The target is a luciferase-like domain-containing protein from Nitrososphaerota: MKLKFGLTIPVTIGKNWRKNLLDSLPIIENSGISSLLVWDHYMLPEKYGEESNNTIDAWTLLSFIAANTTKIKLGTCVTPIPFRPPQILAKIVSSLDNISNGRIILGIGAGWHKPEFDGYSEWNNNKIRFEKTVEGIEIMKKLWTEDQVSFSGKYYKIEDAILEPKPIQKPYPELWFGTTGDKMLKLMAKYGAAWIPVGINSESYNKFAEYIKTISKKKITLTYYDHRDIGTYNINNRINEYEKVGCEYFIGLLRYESGNMKQKLKQFSDIISSYN

The starting design is a 94-residue minibinder: GVEPLELSDAELDEAAAEVRRRSRAGKMPFDVDFDAMSDAELKRLLRAMAKQFNEQNAGVDDPDDDFLKKSTTPVGKLANFVQYKLAPFLLFFF

The predicted pose of the binder on its target:
Amino acid sequence: MKLKFGLTIPVTIGKNWRKNLLDSLPIIENSGISSLLVWDHYMLPEKYGEESNNTIDAWTLLSFIAANTTKIKLGTCVTPIPFRPPQILAKIVSSLDNISNGRIILGIGAGWHKPEFDGYSEWNNNKIRFEKTVEGIEIMKKLWTEDQVSFSGKYYKIEDAILEPKPIQKPYPELWFGTTGDKMLKLMAKYGAAWIPVGINSESYNKFAEYIKTISKKKITLTYYDHRDIGTYNINNRINEYEKVGCEYFIGLLRYESGNMKQKLKQFSDIISSYN
Amino acid sequence: GVEPLELSDAELDEAAAEVRRRSRAGKMPFDVDFDAMSDAELKRLLRAMAKQFNEQNAGVDDPDDDFLKKSTTPVGKLANFVQYKLAPFLLFFF
């Protein structure tokens, strides 16, 4: 299989963020990059400067990106399913899939950042957030495929919901899972199309990749998301390292809100060309 | 239920040493050079991870994760949590 490449960008904004993003999009789309993903956070830890909470809603940002691109796949890396009511998320995803003419990927996680849940949603422990994630996926799958849906679970209840339009992508947009936890990996084996681990070393990547093959009856695309900005390390060596252990899809991080994104994108594009 | 981690400065020093030891032994699955981190940086990470542990596990009566059962000390529990759960937090600490 020919190696694929993607990029993830933050939702934090800084000076000139809109211009930097708009300047980057045509370069990204013409660089051999198959997907552009955004973080899905309303609030972030303070490590991102004095105002880590200066963020754009991921799905709003993806709508802006979709309007300014034509062919690249778009999605989140990743959306915490318990953060929004799942029927609302299903509507957002289907709407954007229609707007983008079938380009949406839903990256899935269970959430981890308590302050944003306290502010906008409901925080629960790991067990409950996992159980909510299971129910949320079931609800969204039904809404995307059935004419009218009622669901009464432990956490979510919906009555006579009609979700139209259905997604362009059938049966629905791909679900990509950002996880190394066993319960979530098994959920991915049931519903997922791709795996997006962040920042694990190649030896561990290989062990997880082999484990995924034992628990999934279907093909799961093996991706790798490097946690470092694409301009700060020898990315070619890292791509080679992960390809050797089964990575089919390398996803870099582009911190576009600074002023040097063109240089970073050119470097990445040149490297991608060497794998074609 | 799962008890909160409340580590003294001395226990944070022990946890840092344990994380470095596991890293040198090849037991840390992350693309992170823990030995290159200063003591202050590593302890800042460990304080953040202890807070995450407490937030993630509050009210869990019968934990399913084997790593919670493998150690009875706060130092061991924190080192285990780093070893098995750090991945989603890498973007924010490194």

The site has three parts. A binder loop around Asp31 follows target residues Gly199 to Asn201. Binder helix 2 and the loop after it meet target Lys114, Trp123, Asn126 and Lys183. Binder helix 4 rests on a hydrophobic patch that includes target Trp39, Leu44, Pro45 and Trp112. All structures and effects on binding here are computed, not measured.

## Variant 1: F92M

Should F92M make the binder hold the target less well than the starting design does?

Prediction: No, about equally well. In helix 4, Phe92 lies against target Trp39, Leu44, Pro45 and Trp112. Methionine keeps only Pro45 and Trp112, and nearby binder leucines lose some packing, so the patch appears tolerant. The starting design remains the current lead.

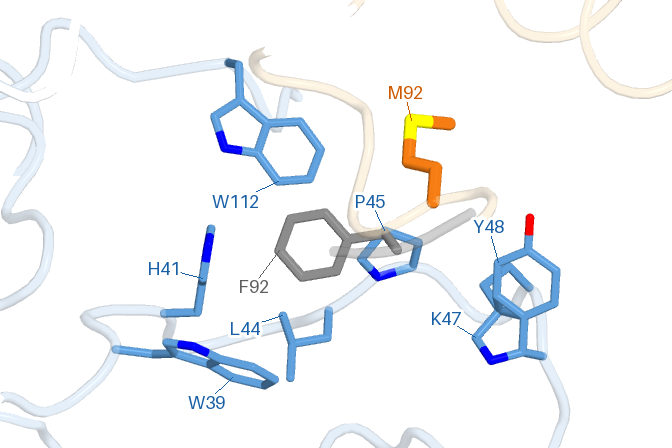
F92M beside target Trp39, Leu44, Pro45 and Trp112, with the old side chain gray, the new one orange and target residues blue. Only one of the repeated predictions is pictured each time, with dashes for its possible hydrogen bonds; some don't hold up in repeat predictions, and the text doesn't count them.

## Variant 2: F92Y

Is F92Y favourable or unfavourable for binding?

Prediction: Neither; it looks neutral. Tyrosine keeps the ring contacts with target Leu44, Pro45 and Trp112, loses Trp39 and hydrogen-bonds to His41. Gain and loss may cancel, and Phe92 stays.

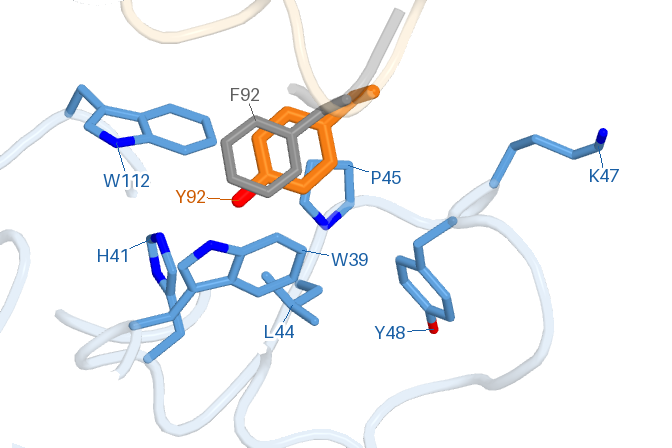
F92Y among target Trp39, His41, Leu44, Pro45 and Trp112.

## Variant 3: E55Y

Will E55Y let the binder engage the target more strongly?

Prediction: Yes, more strongly. Glu55, in helix 2, touches target Lys114 and has a backbone hydrogen bond with Trp123. Tyrosine instead settles against target Pro115, and aromatic rings often pair well with proline. Other contacts shift too, including a new salt bridge from binder Lys51 to target Glu46, so the benefit may not be purely local. This becomes the current lead.

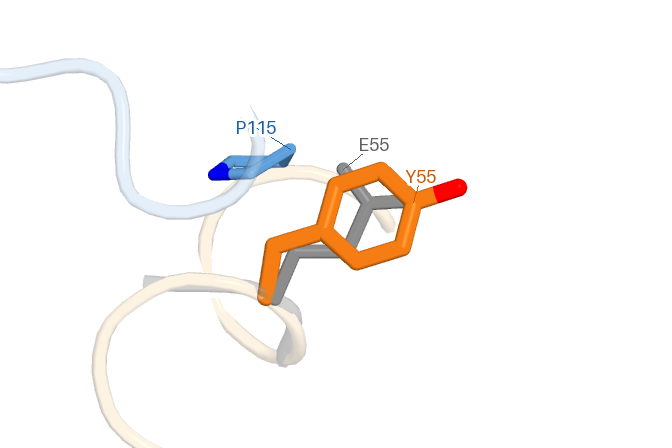
E55Y beside target Pro115, with the old binder overlaid on the new pose.

## Variant 4: D31T

What does D31T do to the strength of the complex?

Prediction: It weakens it greatly. Loop residue Asp31 forms salt bridges with target Arg228 and Arg238 and pairs its backbone with Gly199. With threonine, the binder cannot be placed reliably. The negative charge probably anchors this loop, despite target Asp226 nearby. Asp31 is kept.

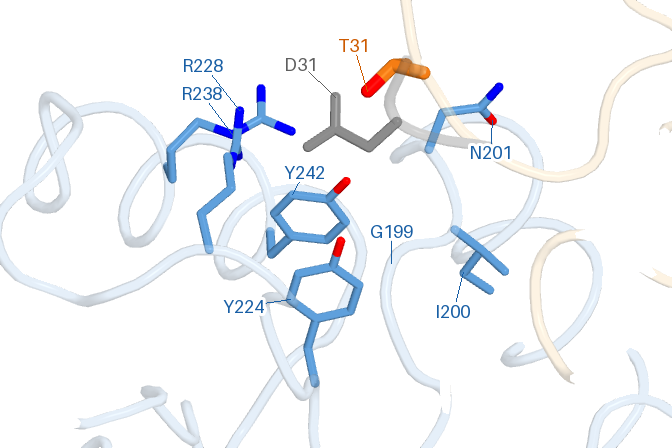
D31T overlaid on the earlier pose, near target Gly199, Arg228 and Arg238.

## Variant 5: D62P

Should the D62P variant bind worse than the current lead?

Prediction: Yes, far worse. Loop residue Asp62 only grazes target Asn125, yet proline leaves no dependable bound arrangement. The contacts do not explain this; proline may restrict the backbone to an unsuitable shape. Asp62 stays.

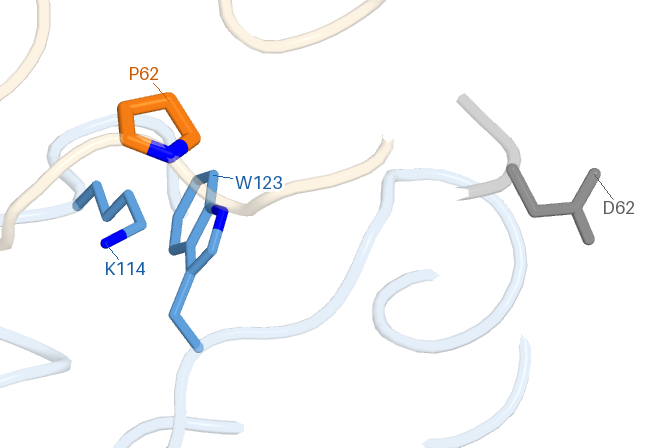
D62P overlaid on the earlier pose, with target Lys114 and Trp123.

## Variant 6: F93L

Does F93L help or hinder binding?

Prediction: Neither. In helix 4, Phe93 leans on target Lys47 and has a backbone hydrogen bond with Tyr48. Leucine loses the packing but keeps the bond, suggesting that the ring adds little. The mutation is not carried forward.

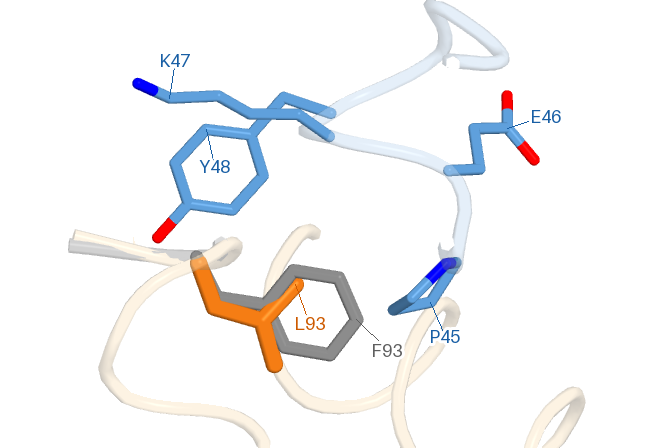
F93L near target Lys47 and Tyr48.

## Variant 7: P29M

Will P29M give the binder a firmer hold?

Prediction: Yes, a firmer one. Loop residue Pro29 offers only a backbone pairing with target Asn201. Methionine preserves it, adds backbone hydrogen bonds to Asn201 and Ser204, and nestles against Thr180, Ile200 and Phe208. The longer nonpolar side chain probably fills space that proline cannot reach, and the freed backbone NH may also help. P29M joins E55Y in the current lead.

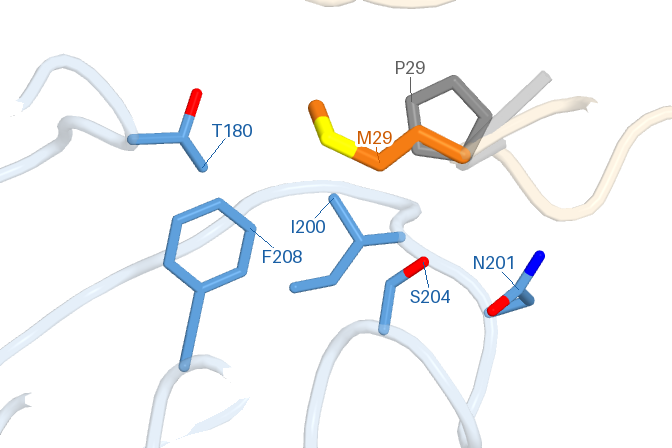
P29M among target Thr180, Ile200, Asn201, Ser204 and Phe208.

## Variant 8: D62E

How does D62E affect the strength of the complex?

Prediction: Not notably. In the current lead, Asp62 forms a salt bridge with target Lys183. Glutamate makes no lasting contact, but binder Asp64 takes over the bridge. This fits the idea that proline's earlier cost comes from the backbone. Asp62 is retained.

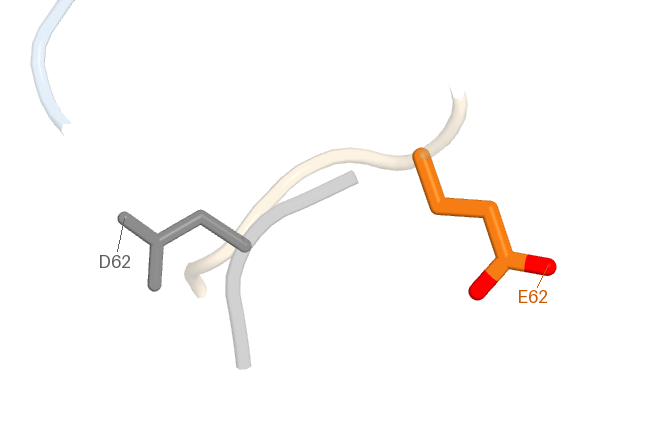
D62E with the old binder overlaid on the new pose and no target residue near enough to draw.

## Variant 9: Q56R

Should Q56R leave binding weaker than in the current lead?

Prediction: Yes, weaker. Gln56, in helix 2, sits against target Asn126, backbone bonded to backbone. Arginine hydrogen-bonds to Asn126 and reaches Trp123, but loses that backbone pairing and brings positive charge near target Arg129. Repulsion may contribute, as may the lost contact between binder Gln52 and target Trp112. Gln56 stays.

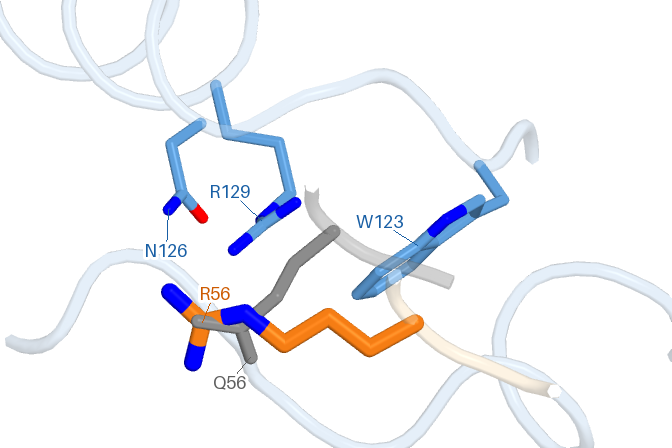
Q56R near target Trp123, Asn126 and Arg129.

## Variant 10: R44Y

Is R44Y favourable or unfavourable?

Prediction: It looks neutral. Arg44, in helix 2, lies beside the similarly charged target Lys47, whereas tyrosine rests on target Tyr48. Removing the apparent repulsion brings no clear gain, perhaps because water already screens it. The current lead is unchanged.

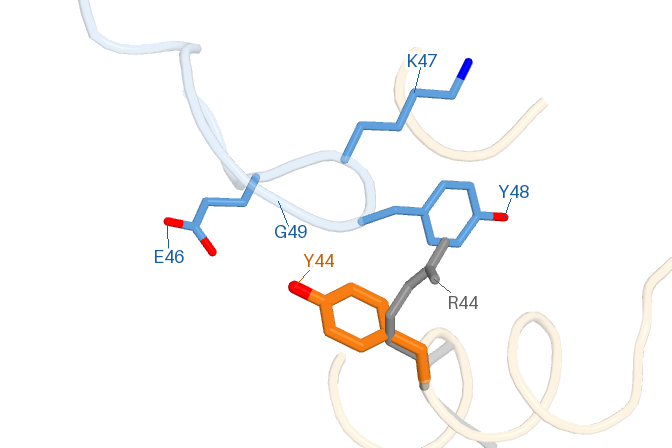
R44Y beside target Lys47 and Tyr48.

## Variant 11: M29P and Q56Y

Will M29P and Q56Y together make the binder engage more strongly?

Prediction: No, less strongly. Restoring proline to the loop gives up the packing on target Thr180, Ile200 and Phe208. In helix 2, Tyr56 hydrogen-bonds to target Asn126 but loses the backbone pairing. Given variant 7, losing methionine could account for the decline, so tyrosine's own effect is unclear. Neither mutation is kept.

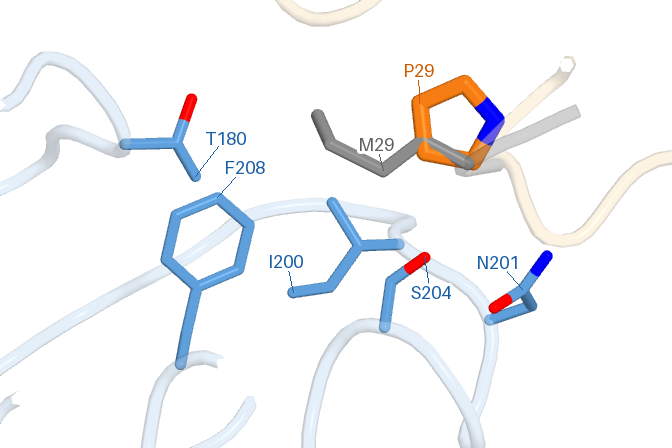
M29P among target Thr180, Ile200, Asn201 and Phe208.

## Variant 12: N57Y and F89L

What do N57Y and F89L do to the strength of the complex?

Prediction: They strengthen it. In helix 2, Asn57 hardly reaches target Asn126, while the larger tyrosine lies against it. In helix 4, Phe89 has no persistent contact, and leucine just brushes target Pro45 and Trp112. Binder Tyr55 also regains target Pro115, and binder Asp64 replaces Asp62 in bridging to target Lys183. Added packing is a plausible cause, but neither mutation is tested alone. Both enter the current lead.

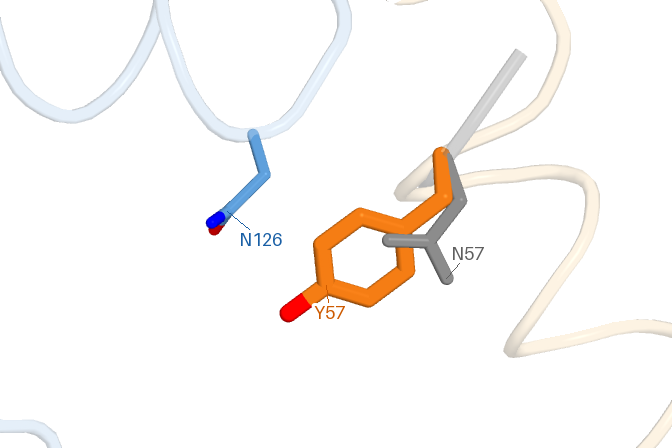
N57Y beside target Asn126.

## Variant 13: F94V

Should the F94V variant bind worse than the current lead?

Prediction: No, about the same. Phe94, the binder's last residue, only skims target Lys47 and His227. Valine keeps a faint contact with His227, so there seems little to lose. Phe94 stays.

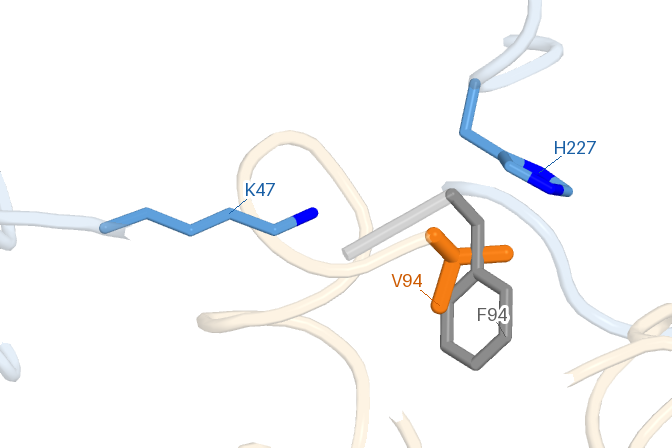
F94V near target Lys47 and His227.

## Variant 14: M29Q and L90S

Is the combination of M29Q and L90S favourable or unfavourable for binding?

Prediction: Unfavourable. In the loop, Gln29 keeps the backbone hydrogen bonds and contact with target Phe208, but loses Thr180 and Ile200. In helix 4, Ser90 retains target His227 but gives up leucine's contacts with Val198 and Gly199. Both polar replacements reduce packing, which probably explains the result, though their shares cannot be separated. Neither is kept.

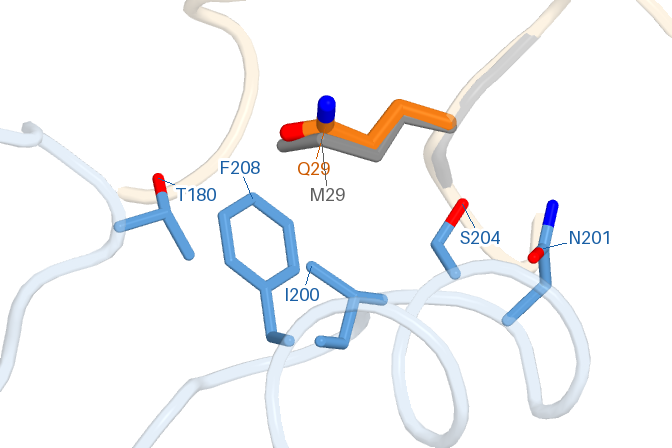
M29Q among target Thr180, Ile200, Asn201, Ser204 and Phe208.

## Variant 15: F94W

Will F94W let the binder engage the target more strongly?

Prediction: No, about as strongly. Tryptophan makes fuller contact with target His227 than phenylalanine does, while binder Tyr55 loses its packing on target Trp123 and binder Gln56 its backbone pairing with target Asn126. As with valine, size at the chain's end appears to matter little. Phe94 stays.

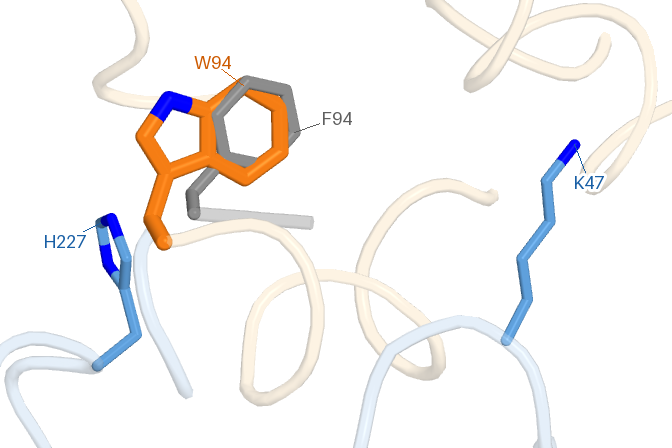
F94W near target Lys47 and His227.

## What this target wants

The best design overall is variant 12, which carries P29M, E55Y, N57Y and F89L and is predicted to bind far better than the start: GVEPLELSDAELDEAAAEVRRRSRAGKMMFDVDFDAMSDAELKRLLRAMAKQFNYQYAGVDDPDDDFLKKSTTPVGKLANFVQYKLAPLLLFFF

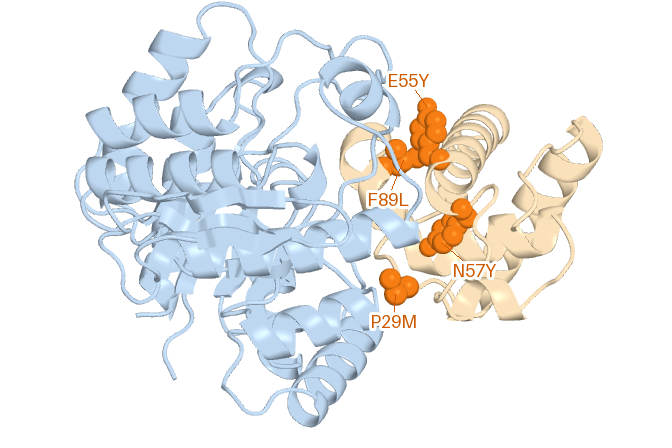
The final complex, with the target pale blue, the binder pale orange and side chains that differ from the start as orange spheres.

In the binder loop beside target Gly199 to Asn201, the predictions favour backbone pairing, a long nonpolar methionine at 29, and aspartate at 31 facing the target's arginines. In helix 2, they favour tyrosine at 55 against target Pro115 and glutamine at 56. Tyrosine at 57 and leucine at 89 are supported only as a pair.

Helix 4 covers the hydrophobic patch with Leu90, Leu91 and a large side chain at 92, where phenylalanine, tyrosine and methionine fare alike. Binder positions 44, 93 and 94 tolerate the replacements tried.

The predictions argue against removing the charge at 31, placing proline at 29 or 62, putting arginine at 56 near target Arg129, and making 29 and 90 polar together.